User: What surface of TnpV, a protein from Bacillaceae, does this nanobody cover?

The target sequence is MVDYTMKEDGNLYPDIVNQNTSPLGTFGKQAMTYLQENNPLKFQEMKLQGNLMEKLQEIDNLAKEKVIMLMKELEEKNPISKTEDTLLKTKHKNQLKMQAEEIVMKEYVLPTIQ

The starting nanobody is QVQLQESGGGLVQPGGSLRLSCSASGSIVNFDIMGWYRQALGKQRELVANINLIDNTNYIDSVKGRFTISRDNAKNMVYLQMNSLKPEDTAVYFCNARDTFRYPRGGVQDYWGQGTQVTVSS

The predicted pose of the binder on its target:
């Protein structure tokens, strides 16, 4: 299985390096796109210093941890109904996860890379 | 929980240099902003410098060009290189680590070290 990396033009390109290089997740890819569009001088500086991917991966990992934390709060405030319908339970959880991811992107990831 | 420990303070002559270090320990701490504050006798604590996840830095005007903040996340360290020290830099320097997105949502969590004394004597 070949993973893909989003480049500065917003397109996905196949990675030729295996999974041990820890590919960038969605938050990291979105942070990269944001930096390219909104702070291109900083983006180029990080590329020249050789630490761009490391920093994006750190952001990606931190954002994922914030989603986990926020999911606990959202589930507490919006408890899943007592139902045996597995599809409804999954849909509810996925809707909350999408909310958490949007909140983390807007309120954590983007402000911390200004 | 989270503990920050400063080191590297001391007594130095004007024009001299010191390097402050701050180590962070604790089980589950992710800091998106780290920084140094200082408090001179009888004054309010003031920001000196901070650094974010992508190494963007901010400095107060009085230290620009003389002080450099850096971080090493692999070692859980933040550093303040202080050059061309002046008597007005005399203060207790505090390490700060900030989590800007905490549970429950809406708060900022600051962690502080105990401080290290820097004295620049004529």
């Amino acid at each position: 299985m070949v993973d893909y990396t989003m480049k500065e033009d917003g397109n996905l390109y196949p990675d030729i390096v295996n999974q041990n290089t820890s590919p960038l997740g969605t938050f990291g890819k979105q942070a990269m796109t944001y930096l390219q569009e909104n702070n291109p001088l900083k983006f180029q500086e990080m590329k020249l210093q050789g630490n761009l991917m490391e920093k994006l991966q750190e952001i990606d990992n931190l954002a994922k941890e914030k989603v986990i934390m926020l999911m606990k709060e959202l589930e507490e405030k919006n408890p899943i109904s007592k139902t045996e319908d597995t599809l409804l339970k999954t849909k509810h959880k996925n809707q909350l996860k999408m909310q958490a991811e949007e909140i983390v992107m807007k309120e954590y990831v983007l402000p911390t890379i200004q | 929980q989270v503990q920050l420990q400063e080191s590297g303070g001391g007594l130095v002559q004007p024009g001299g240099s010191l390097r402050l270090s701050c180590s962070a320990s604790g089980s589950i701490v992710n800091f998106d902003i780290m920084g140094w504050y200082r408090q001179a006798l009888g004054k309010q604590r003031e920001l000196v410098a901070n650094i974010n996840l992508i190494d963007n830095t901010n400095y107060i005007d009085s230290v620009k060009g003389r002080f450099t903040i850096s971080r090493d996340n692999a070692k859980n360290m933040v550093y303040l290189q202080m050059n061309s020290l002046k008597p007005e830099d005399t203060a207790v320097y505090f390490c700060n680590a900030r989590d800007t997105f905490r549970y429950p949502r809406g708060g900022v969590q600051d962690y502080w070290g105990q401080g290290t004394q820097v004295t620049v004597s004529s």

Expert: It covers a mostly helical surface, where the target's nonpolar Leu62, Ile103, Val104 and Tyr108 lie among charged residues such as Lys42, Lys55, Lys66 and Glu73. The binder's CDR2 loop also reaches the target's tail, Thr112 to Gln114. Numbering runs sequentially along each chain, not by an antibody scheme. All structures and outcomes here are computed, and none is measured.

User: What happens if the binder gets Asn30→Arg and Asp32→Ser in CDR1, plus Asn56→Thr in CDR2?

Expert: That is a large predicted loss against the parent sequence, the best design so far. In the parent, Asn30 touches the target's Leu62, Asp32 lies against its Tyr108 and Thr112, and Asn56 hydrogen-bonds to its Lys42 and Gln114 backbone. The variant has no reliable placement, and no single swap can be blamed.

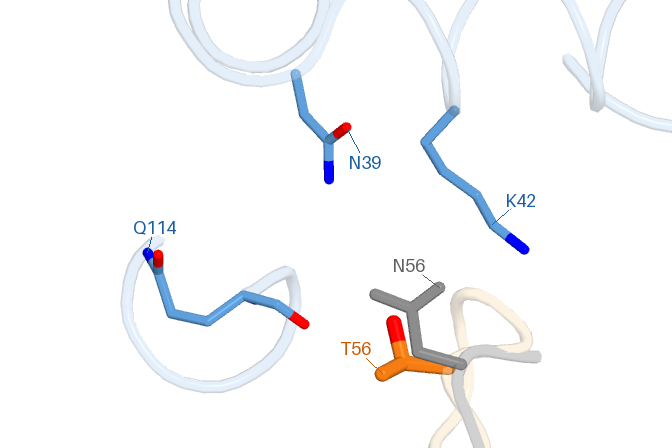
Asn56→Thr is overlaid on the parent's pose near target Lys42 and Gln114, with the old side chain gray, the new one orange and target residues blue. These views use one predicted model apiece and draw its polar contacts as dashes; only those that persist from model to model count as bonds in the text.

User: And Asn52→Gln alone, in CDR2?

Expert: It is expected to reduce affinity. Asn52 hydrogen-bonds to the target backbone at Thr112 and Gln114, whereas glutamine makes no lasting contact. The binder's Asn56 also loses its bond to Gln114. The amide is the same, so the extra carbon probably carries it out of position.

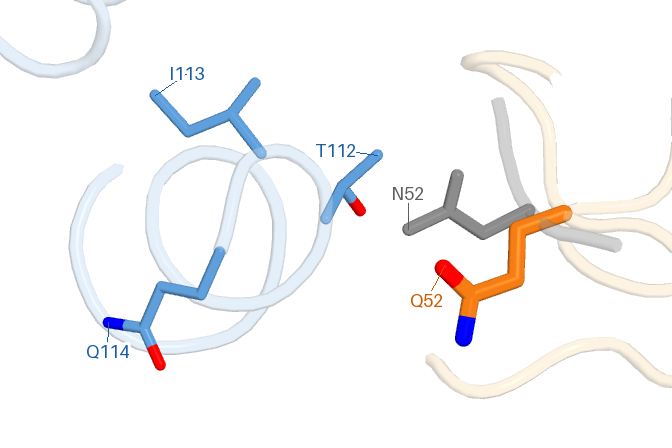
Asn52→Gln is shown with target Thr112, Ile113 and Gln114.

User: What about Asn52→Leu and Asp55→Lys in CDR2, with Arg102→Leu in CDR3?

Expert: This variant ranks far lower, and its position on the target is uncertain. Leucine's side chain cannot make Asn52's hydrogen bonds, and lysine puts a positive charge where Asp55 forms a salt bridge with the target's Lys55. Either could matter. Arg102 has no stable contact to lose.

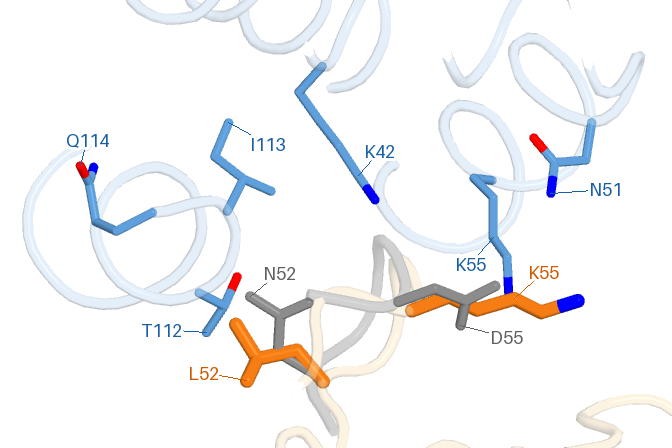
Asn52→Leu and Asp55→Lys are overlaid on the parent's pose near target Lys55, Thr112 and Gln114.

User: How does Leu53→Ser fare in CDR2?

Expert: By the model, it is much less likely to bind. Leu53 rests against the target's Leu62, and with serine no dependable pose emerges. A small hydroxyl group is presumably a poor partner for that greasy patch.

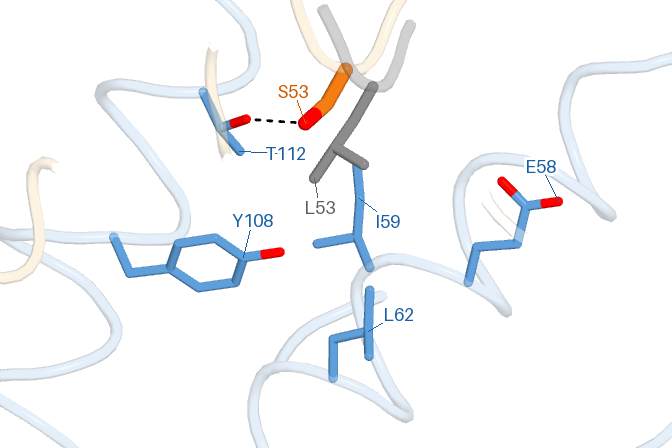
Leu53→Ser is shown with target Leu62, Tyr108 and Thr112.

User: What does Phe101→Leu do in CDR3?

Expert: It is predicted to impair binding. Phe101 nestles among the target's Lys66, Ile103, Val104, Glu107 and Tyr108. Leucine keeps the backbone hydrogen bond to Lys66 but packs only against Glu107 and Tyr108. It seems too small to fill the space the ring occupies.

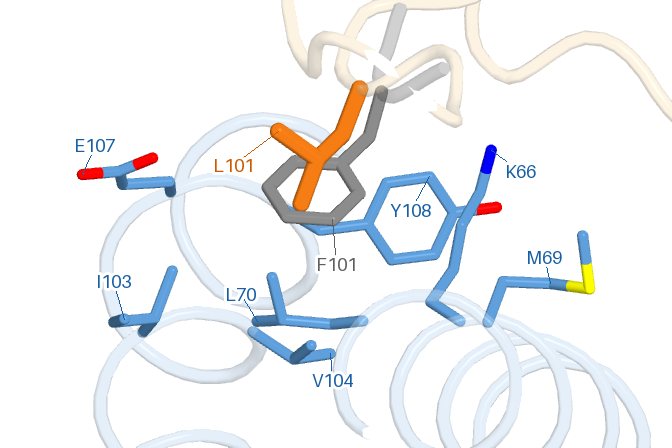
Phe101→Leu is shown with target Lys66, Ile103, Val104, Glu107 and Tyr108.

User: Suppose Ile54→Val and Asp55→Lys in CDR2 come with Phe101→Tyr.

Expert: The predicted loss is large, with no trustworthy pose. Valine shortens a side chain that touches the target's Lys42, Met46 and Ile113. Lysine again reverses the charge facing the target's Lys55, and tyrosine adds a hydroxyl to a closely packed ring. Their effects cannot be separated.

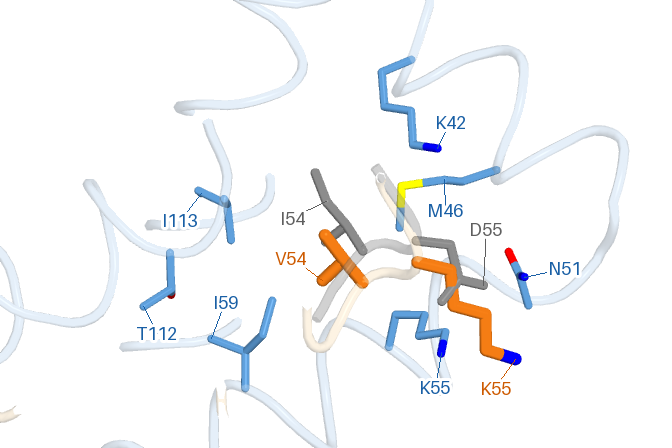
Ile54→Val and Asp55→Lys are overlaid on the parent's pose near target Lys42, Met46, Lys55 and Ile113.

User: And Leu53→His, with Tyr103→Trp and Arg105→Lys in CDR3?

Expert: Affinity is expected to fall sharply, and the model cannot place the binder with confidence. Histidine brings polarity beside the target's Leu62, while tryptophan enlarges the ring that leans on its Glu73. Arg105 has no regular partner. The swap at 53 is a plausible cause, though it is not isolated here.

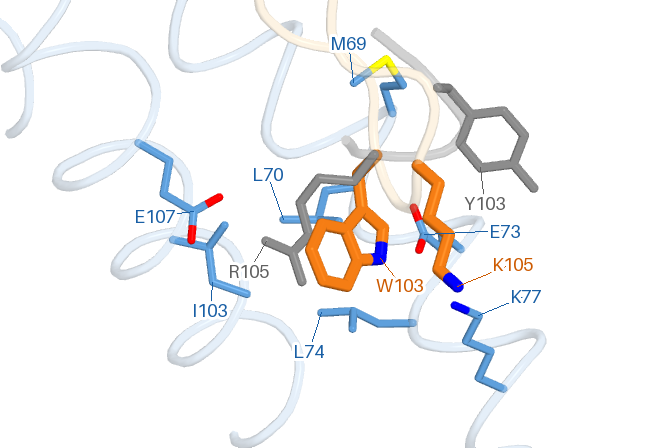
Tyr103→Trp and Arg105→Lys are overlaid on the parent's pose near target Leu70, Glu73 and Lys77.

User: What about Leu53→Asn by itself?

Expert: It ranks far lower, again without a settled pose. Asparagine is close to leucine in size but offers a polar amide to the target's Leu62. Taken with serine, this suggests that polarity is the difficulty at this position.

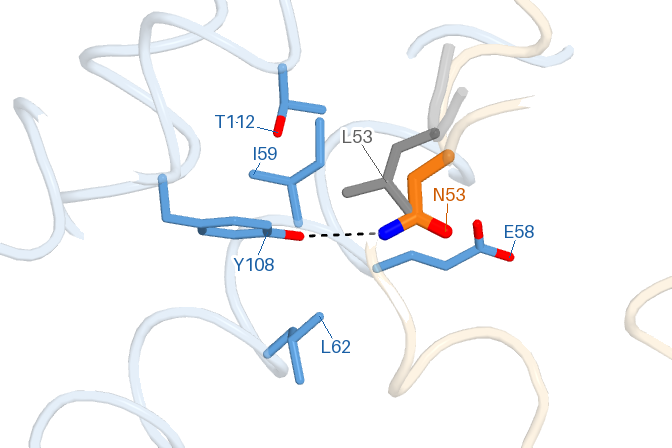
Leu53→Asn is shown with target Leu62, Tyr108 and Thr112.

User: How do Asp32→Tyr, Asn52→Asp and Tyr103→Ala do together?

Expert: They are predicted to impair binding severely, leaving no credible pose. Tyrosine adds bulk beside the target's Tyr108 and Thr112, and alanine removes the ring that meets its Glu73. Unlike Asn52, aspartate cannot donate a side-chain hydrogen bond to the target backbone. Any of these might contribute.

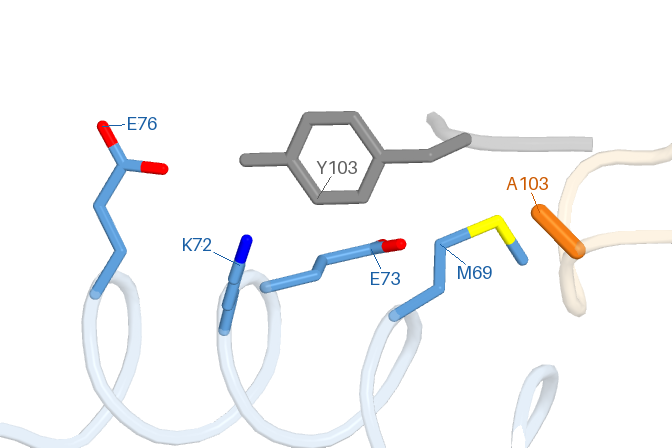
Tyr103→Ala is overlaid on the parent's pose near target Met69 and Glu73.

User: And Asn30→Trp, Asn52→Tyr and Leu53→Glu?

Expert: The model finds this variant much less likely to bind and gives it no clear placement. Large rings replace the small amides that meet the target's Leu62 and tail, while glutamate puts a charge beside Leu62. Crowding and an ill-suited charge are both possible explanations.

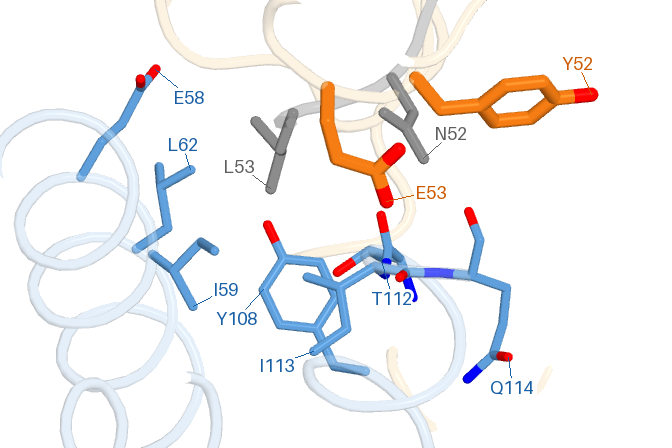
Leu53→Glu and Asn52→Tyr are overlaid on the parent's pose near target Leu62, Thr112 and Gln114.

User: What comes of Asn30→Tyr, Asp32→Leu and Asp55→Tyr?

Expert: A large predicted loss follows. The CDR1 swaps add bulk where the parent meets the target's Leu62, Tyr108 and Thr112, and tyrosine at 55 cannot form the salt bridge to the target's Lys55. Without a reliable pose, the cause stays open.

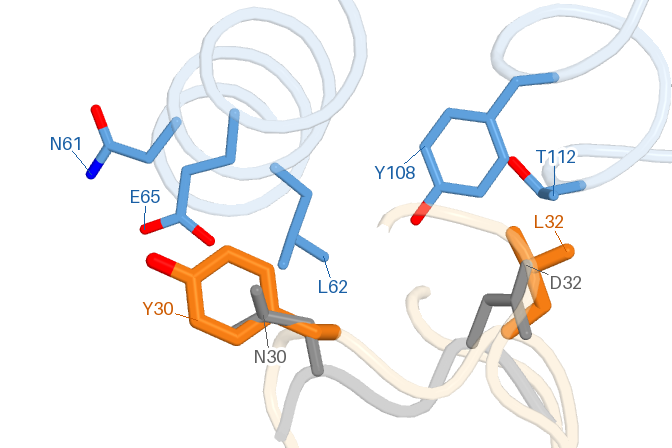
Asn30→Tyr and Asp32→Leu are overlaid on the parent's pose near target Leu62, Tyr108 and Thr112.

User: What about Asn30→Thr and Asp55→Gly, with Asp99→Gly in CDR3?

Expert: This is expected to reduce affinity greatly, and the binder finds no convincing position. Threonine alters the residue touching the target's Leu62. The glycines remove the salt bridges to its Lys55 and Lys66 and may also loosen the loops, though no swap is tested alone.

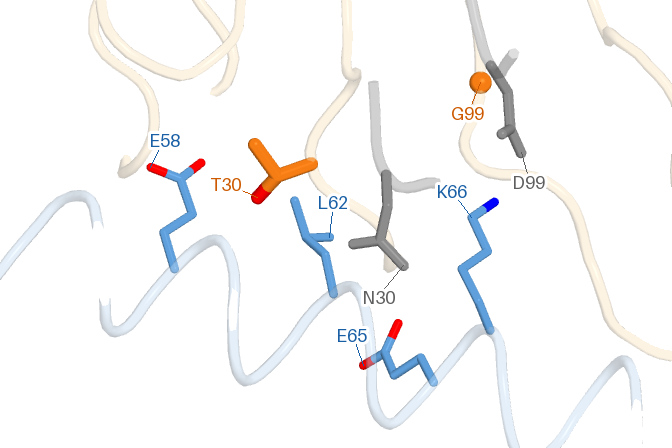
Asn30→Thr and Asp99→Gly are overlaid on the parent's pose near target Leu62 and Lys66.

User: And Tyr103→Asp alone?

Expert: It ranks lower. The binder's Tyr103 lies against the target's Glu73, but aspartate holds no contact. A negative charge is probably unwelcome so near that glutamate.

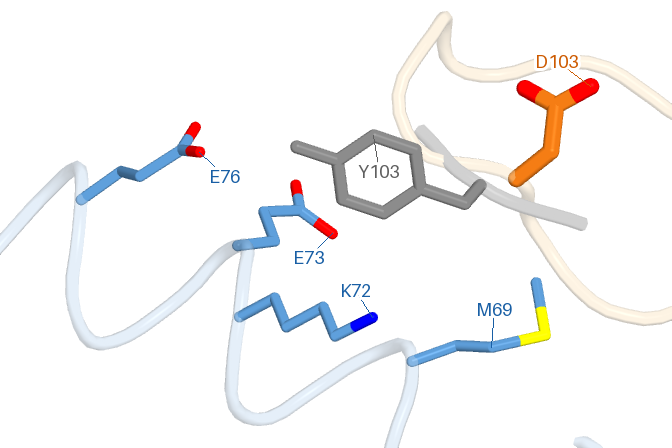
Tyr103→Asp is shown with target Met69, Glu73 and Glu76.

User: How about Asn30→Arg, with Tyr103→Gly and Pro104→Leu in CDR3?

Expert: This is predicted to improve binding, and it becomes the parent sequence. Pro104 only grazes the target's Glu73, whereas leucine packs against Leu70, Glu73 and Leu74 and hydrogen-bonds to Glu73 through its backbone. Gly103 and Arg30 merely brush the target, and the binder's Asn56 stops packing against Lys42. Leucine reaching a nonpolar patch is the likeliest explanation, but the swaps share the credit.

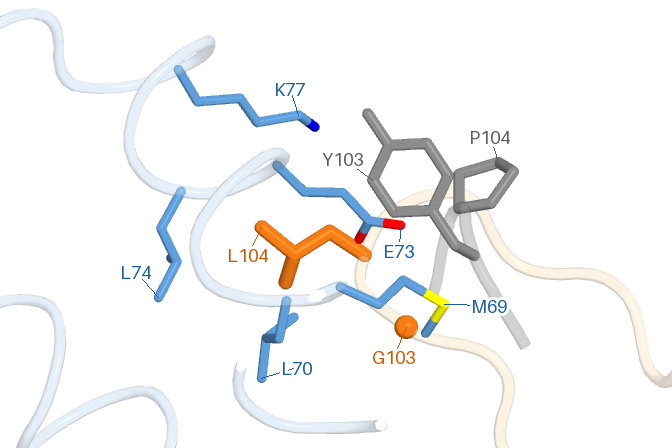
Pro104→Leu and Tyr103→Gly are shown with target Leu70, Glu73 and Leu74, the old binder overlaid on the new pose.

User: What does Asp32→Ser do on that parent?

Expert: It ranks about level, so it is not kept. Asp32 touches the target's Tyr108 and Thr112, while serine touches Pro111 and Thr112. The binder's Val29 and Leu53 gain backbone hydrogen bonds, but Asn52 and Asn56 lose bonds and Leu53 leaves the target's Leu62. The changes appear to cancel.

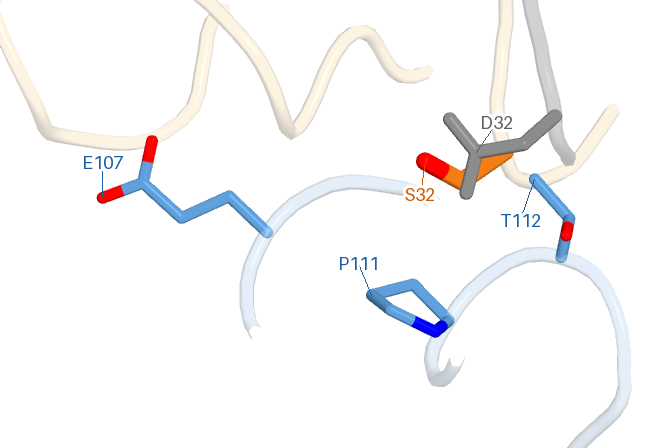
Asp32→Ser is shown with target Pro111 and Thr112, the old binder overlaid on the new pose.

User: And Leu53→Pro?

Expert: It brings a predicted gain and is carried forward as the parent sequence. In the outgoing parent, Leu53 touches the target's Leu62 and makes a backbone hydrogen bond to its Lys55. Proline sits against Thr112 instead, and the pose shifts. The binder's Arg30 gains a salt bridge to Glu58, and its Phe31 settles onto Leu62 and Glu65. In exchange, its Asp32 loses contact and its Ile54 gives up a backbone bond to Lys42. Proline may stiffen CDR2 in a useful shape while keeping the position nonpolar.

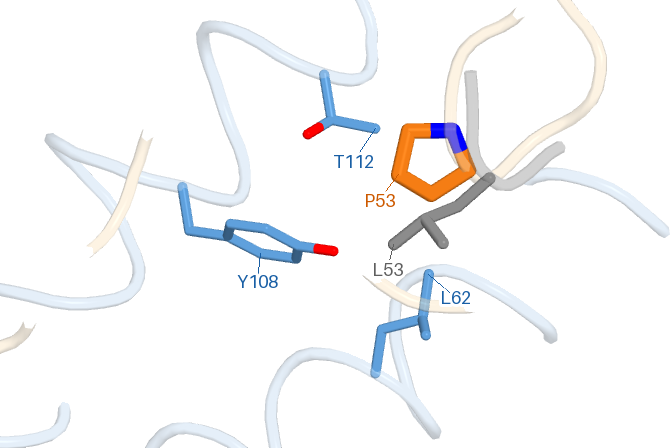
Leu53→Pro is shown with target Leu62, Tyr108 and Thr112, the old binder overlaid on the new pose.

User: What about Phe31→Gln in CDR1, Asn56→Thr, and Val108→Pro in CDR3?

Expert: Predicted binding is essentially unchanged, so the parent stays. Glutamine trades Phe31's packing on the target's Leu62, Glu65 and Lys66 for a hydrogen bond to Lys66, and keeps the backbone bond to its Tyr108. Threonine touches Lys42 in place of Asn56's hydrogen bond to Lys55, which now pairs with the binder's Asp55. The binder's position 108 stays out of steady contact. The new polar contacts may offset the lost packing.

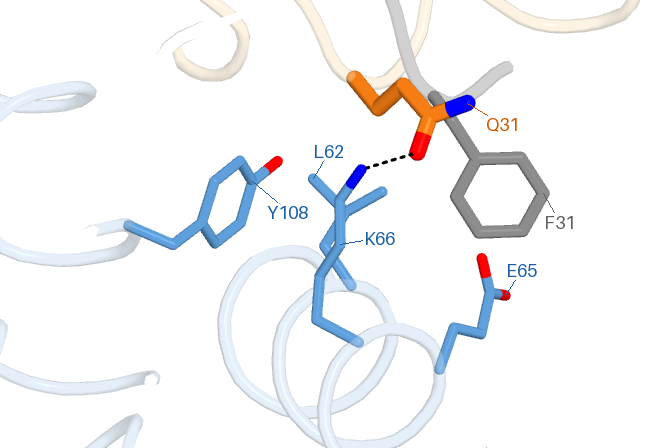
Phe31→Gln is shown with target Leu62, Glu65, Lys66 and Tyr108.

User: And Asp32→Ser with Asn56→Thr and Val108→Pro?

Expert: The model rates it about as likely to bind as the parent, which is retained. The binder's positions 32 and 108 have no lasting contact before or after. Thr56 again moves to the target's Lys42, and the binder's Asp55 bridges to Lys55. Pro53 picks up the target's Leu62, while Phe101 loses packing on its Lys66 and Val104, in what looks like an even trade.

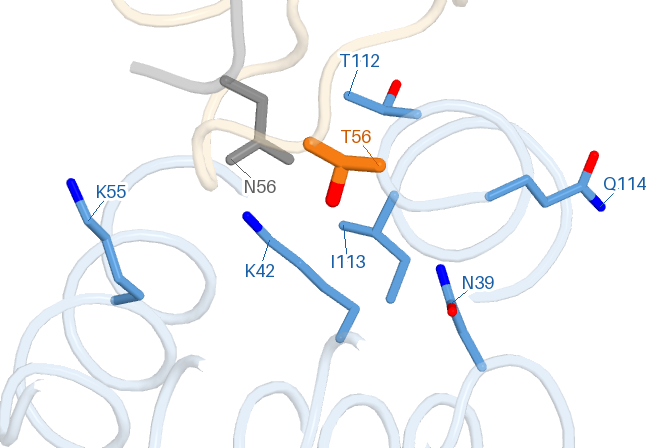
Asn56→Thr is shown with target Lys42, Lys55 and Gln114.

User: Which design comes out best overall?

Expert: The one carrying Asn30→Arg, Leu53→Pro, Tyr103→Gly and Pro104→Leu. It ranks far higher than the start, though its predicted interface is only moderately confident.

Its sequence is QVQLQESGGGLVQPGGSLRLSCSASGSIVRFDIMGWYRQALGKQRELVANINPIDNTNYIDSVKGRFTISRDNAKNMVYLQMNSLKPEDTAVYFCNARDTFRGLRGGVQDYWGQGTQVTVSS

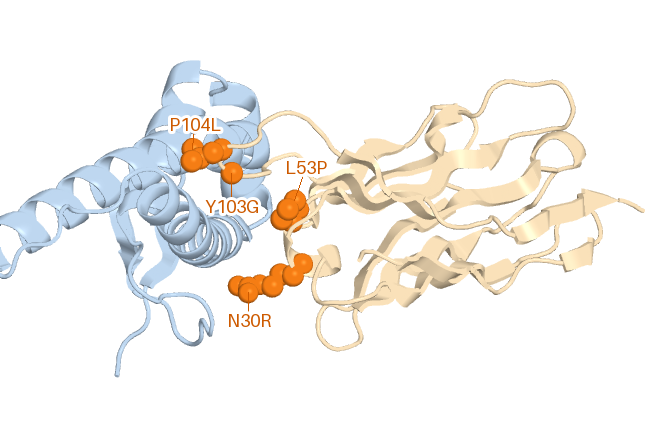
The final complex has the target in pale blue, the binder in pale orange and the side chains that differ from the start as orange spheres.

User: So what does this target want from a binder?

Expert: The predictions favor nonpolar anchors in CDR3. These are phenylalanine at 101, against the target's Met69, Ile103, Val104 and Tyr108, and leucine at 104, against its Leu70 and Leu74, so far seen only alongside Gly103 and Arg30.

In CDR2, they favor a short amide at 52 to bond with the target's Thr112 backbone, and proline at 53. Beside them, the binder's Ile54 packs against the target's Ile59 and Ile113. In CDR1, Arg30 pairs with the target's Glu58 and Glu65, and Phe31 covers its Leu62. The binder's positions 31, 32, 56 and 108 appear to tolerate the substitutions tried on the later parents.

The predictions argue against polar side chains at the binder's position 53, lengthening Asn52 to glutamine, shrinking Phe101 to leucine, and placing aspartate at 103 beside the target's Glu73. Replacing the binder's Asp55 also warrants caution, although that evidence comes only from combined swaps.